# Mutating a nanobody against a cupin domain-containing protein

The target was a cupin domain-containing protein from Actinomycetota, or possibly one domain of it.

Target sequence: MYSEPLRALRARSLASPAANFQGAVRNHHVTEGKTELEVLSVWFPAGGRTNSHAHTADQVLVVTEGEIAVGIGTDRYLLRPGEMIVIPPNVWHWHGATPHSDGCHLSIKLTTPTDWGAPPAGDQVEFDAYDDWASWLQGAGG

Starting nanobody: QVQLVESGGGLVQPGRSLRLSCAASGYLVEINLAAWYRQAPGKQRELVASINNRDKIDYADSVKGRFTISRDNGKNTVYLQMNSLKPEDTAVYYCNVWDPSYWGQGTQVTVSS

This is the structural model for those sequences.
Amino acid sequence: MYSEPLRALRARSLASPAANFQGAVRNHHVTEGKTELEVLSVWFPAGGRTNSHAHTADQVLVVTEGEIAVGIGTDRYLLRPGEMIVIPPNVWHWHGATPHSDGCHLSIKLTTPTDWGAPPAGDQVEFDAYDDWASWLQGAGG
Amino acid sequence: QVQLVESGGGLVQPGRSLRLSCAASGYLVEINLAAWYRQAPGKQRELVASINNRDKIDYADSVKGRFTISRDNGKNTVYLQMNSLKPEDTAVYYCNVWDPSYWGQGTQVTVSS
Repeated sequence: MYSEPLRALRARSLASPAANFQGAVRNHHVTEGKTELEVLSVWFPAGGRTNSHAHTADQVLVVTEGEIAVGIGTDRYLLRPGEMIVIPPNVWHWHGATPHSDGCHLSIKLTTPTDWGAPPAGDQVEFDAYDDWASWLQGAGG
Repeated sequence: QVQLVESGGGLVQPGRSLRLSCAASGYLVEINLAAWYRQAPGKQRELVASINNRDKIDYADSVKGRFTISRDNGKNTVYLQMNSLKPEDTAVYYCNVWDPSYWGQGTQVTVSS
């Protein structure tokens, strides 16, 4: 059985592999590859985020600190502590902190491959839309 | 389950080179994101280099220009070519593949006269 406060886990965090992240993102692998579930705690500095990617299993993100932005195609979600989102298999997405504050979430999924390679056409445009944060927040202006 | 095995470490003189290998075995097939970390005695484990499945690469400032990360998709293997080694490169080097996250056992690199 494993039990430890999340802030104690941050002290043992590692820099995330920068090839797939923007900013000085840190993570801790809570289950350490020892279970069928992959559980990560991920700390994003302001402006930090993942690159776009897709999993072959459901991914649950649970916000534990600050605010977490999630982009799925043209859909934009801003989550606060205690809120969560379930991202279905094979759905391209990115997530991270807002440009103005740090954030932290848990990531929970089955231990399955992730595709970081070639997001759908247009996903880079939506990924870049984050750079105009005021506009991004208004997102549904349609 | 996936197992990672690092090899290629050893004792070398400053200025020499080593090539580390990280071979993935088990049912998992494609390495989407791989990294090398290192840990010197009494220090925290630090990121050295990473490479993804589109060959986007990143290096720690302390190794830029001296180390090269690469991968061979046909062999499910990730490499770290370490040139111009310095005593401060002495550490256990760990291979990590992401999503799912697996670690190797580590391989010792010692750079000493």

The site centred on two target loops, L14 to F21 and T111 to G117, and neighbouring strand residues. All structures and binding changes were computed from modelled interfaces, not measured. Numbering is sequential along each chain, and residues belong to the binder unless marked as the target's. Each trial was compared with the best design so far, called the reference.

## Trial 1: L to S at position 28, N to Q at 32, D to S at 58

With these mutations in place, predicted affinity was higher, and the variant became the reference. S28 lost a faint contact with target P113, Q32 lost the hydrogen bond to target T114, and S58 still rested against target A18. W98 gained packing with target H29, which may have compensated.

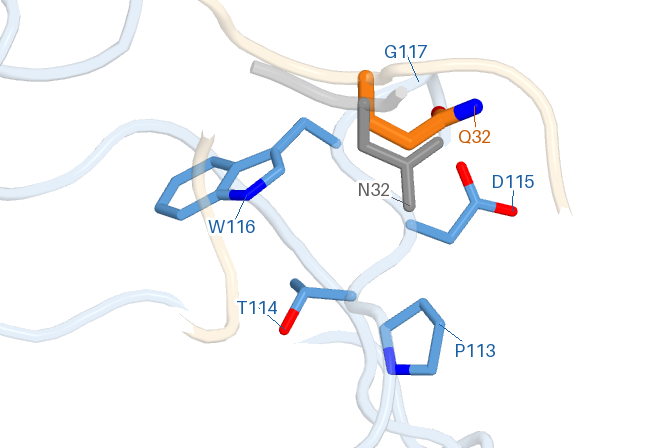
N to Q at position 32 beside target P113 to G117, with the old side chain gray, the new orange and the target blue. Dashes in these pictures mark polar contacts in a single prediction; the text counts only contacts that most of the models share.

## Trial 2: A to D at position 35, R to L at 54, S to E at 58

In short, predicted binding was far worse, and the variant could not be placed reliably. A35 and S58 had lain against target P17 and A18, respectively, a nonpolar surface that probably disfavored the new charges. R54 had lacked a stable contact.

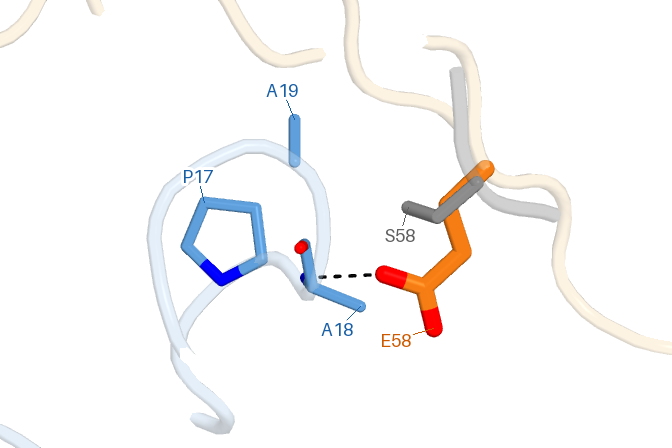
S to E at position 58 near target P17, A18 and A19.

## Trial 3: N to R at position 53, K to Y at 56, Y to V at 102

These mutations greatly destabilized the modelled complex, leaving its geometry uncertain. K56 had packed against target A19, while N53 and Y102 had made only glancing contacts. The bulkier R53 and Y56 may have crowded the target loops.

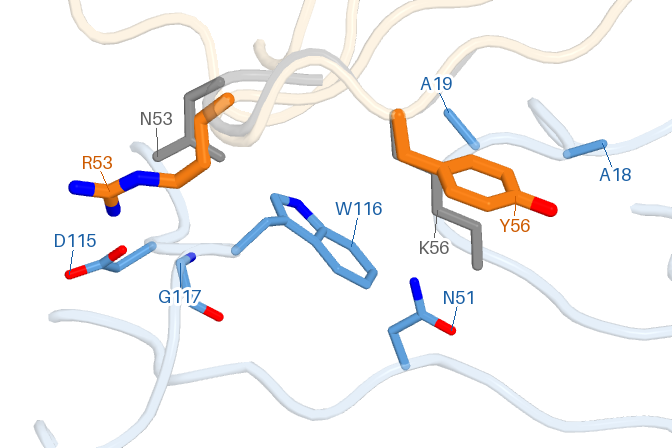
K to Y at position 56 and N to R at 53, overlaid on the reference pose near target A19 and W116.

## Trial 4: V to L at position 29, A to T at 35, R to M at 54

Once these mutations were introduced, predicted affinity was lower, and no dependable pose emerged. V29 had contacted target P113, and A35 target P17. Branched threonine may have fitted poorly against that proline ring, although its effect was not isolated.

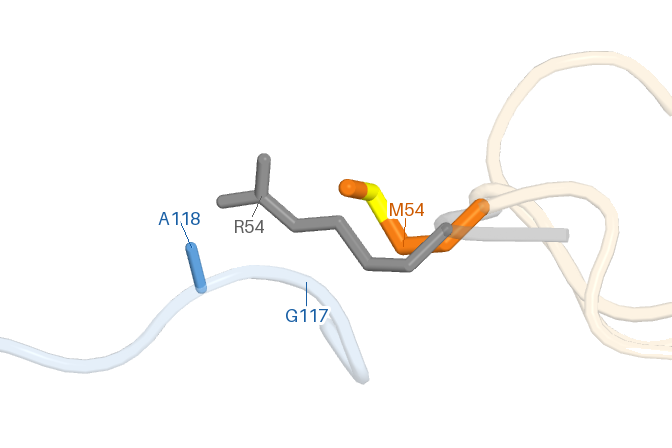
R to M at position 54 near target G117 and A118.

## Trial 5: V to L at position 29, P to G at 100, S to G at 101

In a word, predicted binding was better, and all three mutations were carried forward. P100 had packed against target E38 and T111 to P113; G100 instead hydrogen-bonded through its backbone to target G33 and E38. G101 lost serine's backbone bond to target E38, and L29 lost contact with target P113.

Elsewhere, N52 met target W116, while target D115 gained a hydrogen bond from N53 and a salt bridge from R54. Glycine's flexibility plausibly let CDR3 settle differently and brought CDR2 closer.

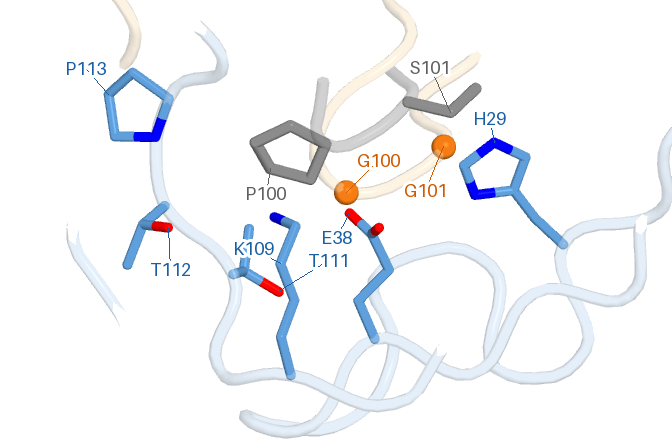
P to G at position 100 and S to G at 101 near target H29, E38 and T111 to P113.

## Trial 6: Q to W at position 32, S to M at 50, S to I at 58

This set strongly destabilized the predicted complex and gave no trustworthy pose. Both serines had hydrogen-bonded to the backbone of target A19, which methionine and isoleucine side chains cannot do. W32 added bulk where glutamine had only grazed target P113.

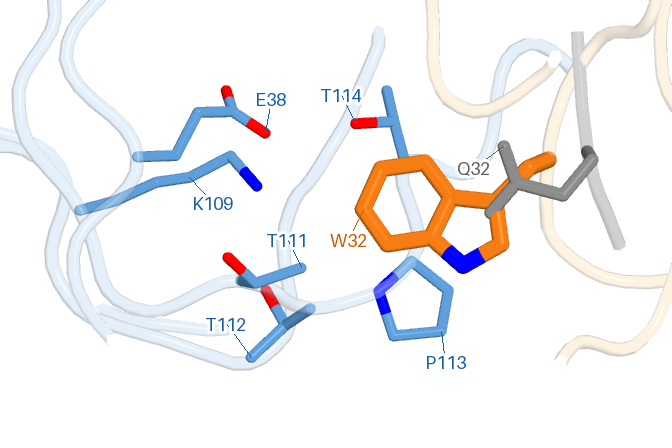
Q to W at position 32, overlaid on the reference pose near target T111 to T114.

## Trial 7: S to G at position 50, N to R at 53, I to V at 57

With these mutations, computed affinity was lower. G50 lost the hydrogen bond to target A19, R53 lost those to target D115 and W116, and the R54 salt bridge disappeared. These losses probably mattered more than V57 losing a marginal contact with target A19.

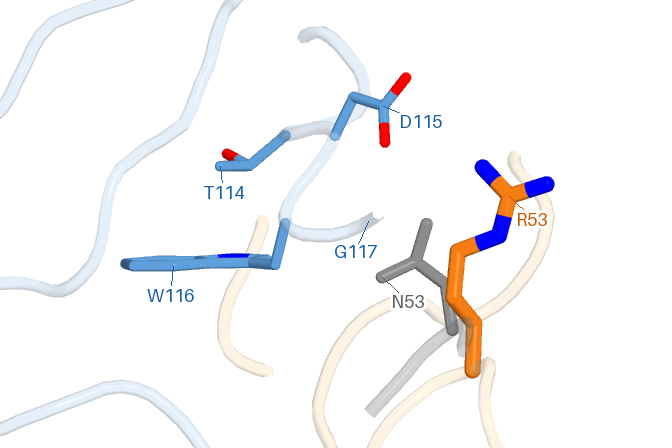
N to R at position 53 beside target T114 to G117.

## Trial 8: Q to R at position 32, N to I at 53, G to K at 100

Put briefly, predicted binding was far worse, with no reliable placement. Isoleucine could not reproduce the N53 hydrogen bonds to target D115 and W116. Lysine may also have disfavored the backbone shape through which G100 reached target G33 and E38.

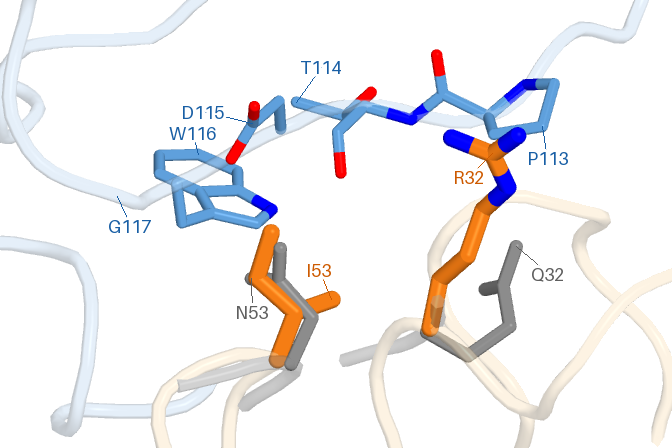
N to I at position 53 and Q to R at 32, overlaid on the reference pose near target P113 to G117.

## Trial 9: I to L at position 31, S to T at 50, R to E at 54

The outcome was a much less stable modelled complex of uncertain geometry. E54 reversed a charge that had paired with target D115, suggesting repulsion. L31 and T50 also reshaped side chains that had fitted against target P113 and P17, respectively.

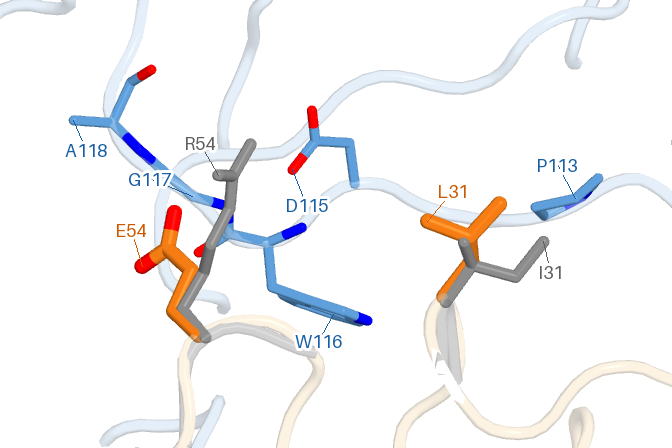
R to E at position 54 and I to L at 31, overlaid on the reference pose near target P113 and D115.

## Trial 10: E to S at position 30, Q to N at 32, I to T at 57

Once these mutations were present, predicted affinity was higher, and the variant became the reference. Whereas Q32 had skimmed target P113, the restored N32 packed against target T114 and hydrogen-bonded to its backbone. S30 remained off the interface and T57 still brushed target A19, making N32 the likeliest, though unproven, contributor.

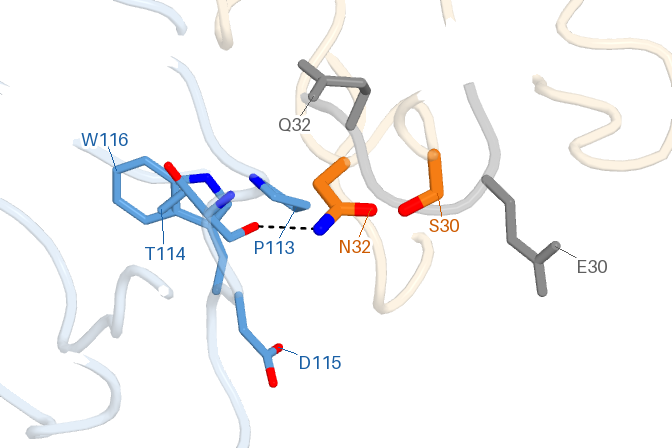
Q to N at position 32 and E to S at 30, with target P113 to W116.

## Trial 11: N to Q at position 32, G to E at 100, G to Q at 101

These mutations sharply destabilized the predicted complex. Q32 hydrogen-bonded to target W116 instead of T114, and Q101 gained a bond to target H29. However, E100 lost the backbone bonds to target G33 and E38, possibly repelled by the latter, and N53 lost its bond to target D115.

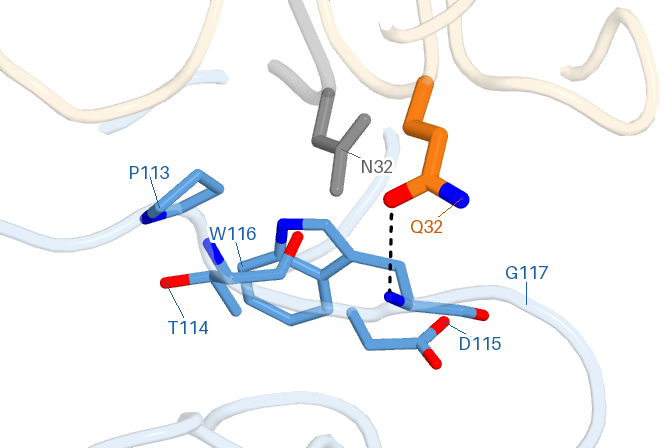
N to Q at position 32 beside target P113 to G117.

## Trial 12: N to Q at position 32, R to S at 54, D to I at 99

In sum, computed binding was far worse. Q32 and I99 both lost hydrogen bonds to target T114, while position 54 remained in light contact. I99 lay instead against target F21, N27 and W116, and W98 left target P17. The bonds from D99 may have outweighed its unfavorable closeness to acidic target E38.

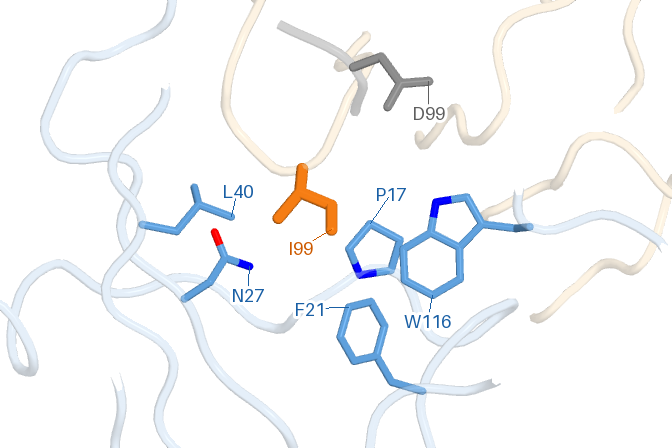
D to I at position 99 near target F21, N27 and W116, with the reference overlaid on the new pose.

## Trial 13: L to Y at position 33, N to T at 53, S to T at 58

With this set, predicted affinity was much lower, and the pose was unresolved. L33 had nestled against target P17, N20 and W116, where tyrosine was perhaps too large. The branched threonines may have disturbed hydrogen bonds to target D115, W116 and A19.

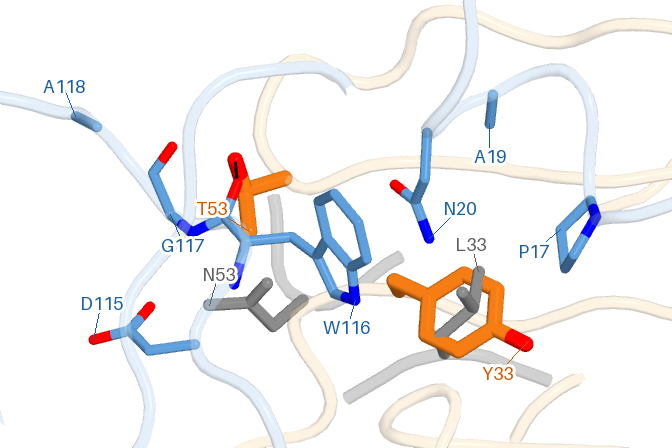
L to Y at position 33 and N to T at 53 near target P17, N20, D115 and W116.

## Trial 14: L to G at position 29, G to A at 101, Y to L at 102

Overall, modelled binding was far worse. G29 lost leucine's packing with target T112 and P113, and L102 lost tyrosine's with target G33. N52 and N53 also lost contacts with target W116 and D115, respectively. New packing, including A101 against target H29, apparently did not compensate.

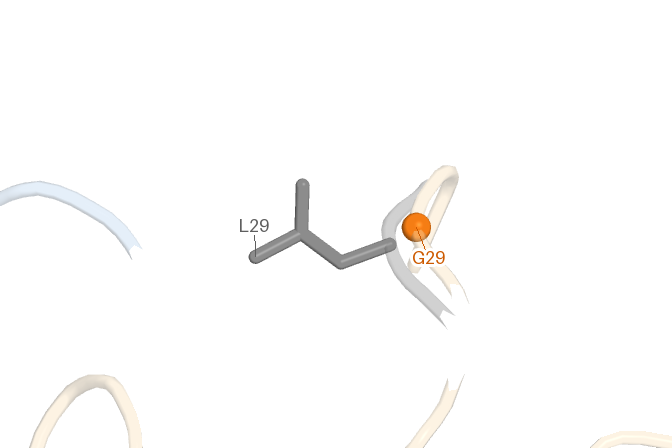
L to G at position 29, with the reference overlaid on the new pose and no target residue near enough to draw.

## Trial 15: N to G at position 32, I to N at 51, N to V at 53

These mutations severely destabilized the predicted complex. G32 and V53 lacked the amides that had bonded to target T114, D115 and W116, which may explain why the binder shifted. N51 stayed peripheral, and new contacts, including V53 against target G117, were evidently insufficient.

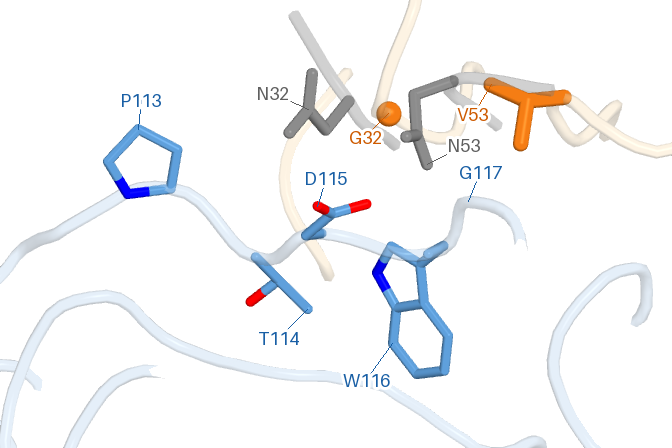
N to V at position 53 and N to G at 32 beside target P113 to G117.

## Trial 16: I to V at position 51, N to G at 52, Y to F at 102

Once these mutations were made, expected affinity was lower. V51 still grazed target A19, and F102 kept the packing against target G33. The likeliest cause was therefore G52, which lost the hydrogen bond to target N20 and packing with target N20 and W116.

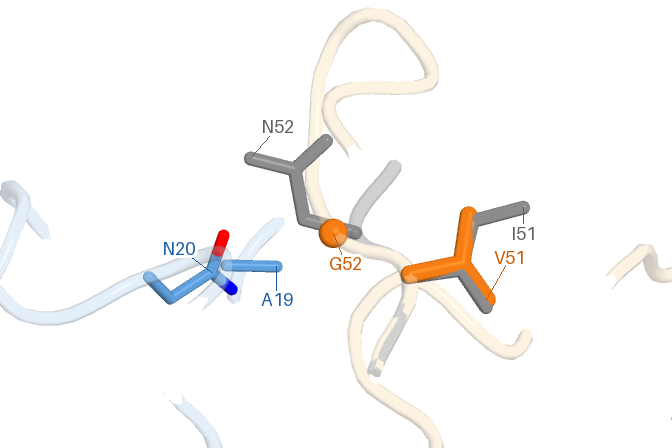
N to G at position 52 and I to V at 51 near target A19 and N20, with the reference overlaid on the new pose.

## The final design and the target's preferences

The trial 10 variant, which also built on trials 1 and 5, was the best overall. Its predicted binding was far better than the starting design's, with moderate confidence in the interface.

Final sequence: QVQLVESGGGLVQPGRSLRLSCAASGYSLSINLAAWYRQAPGKQRELVASINNRDKTSYADSVKGRFTISRDNGKNTVYLQMNSLKPEDTAVYYCNVWDGGYWGQGTQVTVSS

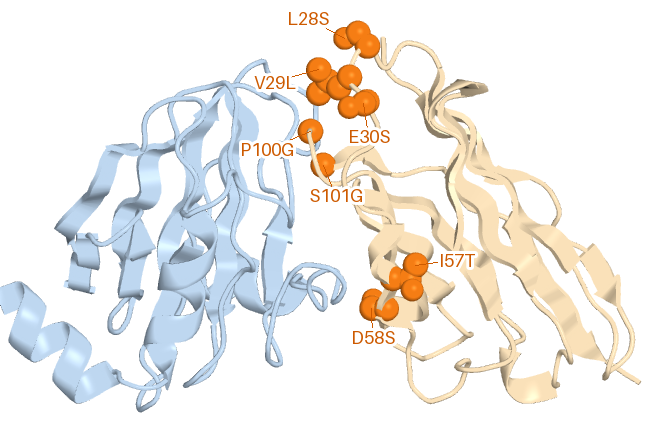
The final complex, with the target pale blue, the binder pale orange and side chains differing from the start as orange spheres.

Because mutations came in groups, preferences at single positions remain inferences. Around target P17 to A19, the predictions favored leucine at 33, a small nonpolar alanine at 35, and serines at 50 and 58 that bonded to the backbone. W98 and framework residues Y37, R45, L47 and W103 supplied further packing but were never varied.

Along target T112 to W116, the predictions favored an aliphatic side chain at 29 and short hydrogen-bonding ones in N32, N53 and D99, with N52 bridging the two target loops. In CDR3, they favored glycines at 100 and 101, with the backbone reaching target G33 and E38. They disfavored sets that added bulk near target P17, replaced N52, N53 or R54, or put a long, charged side chain at 100.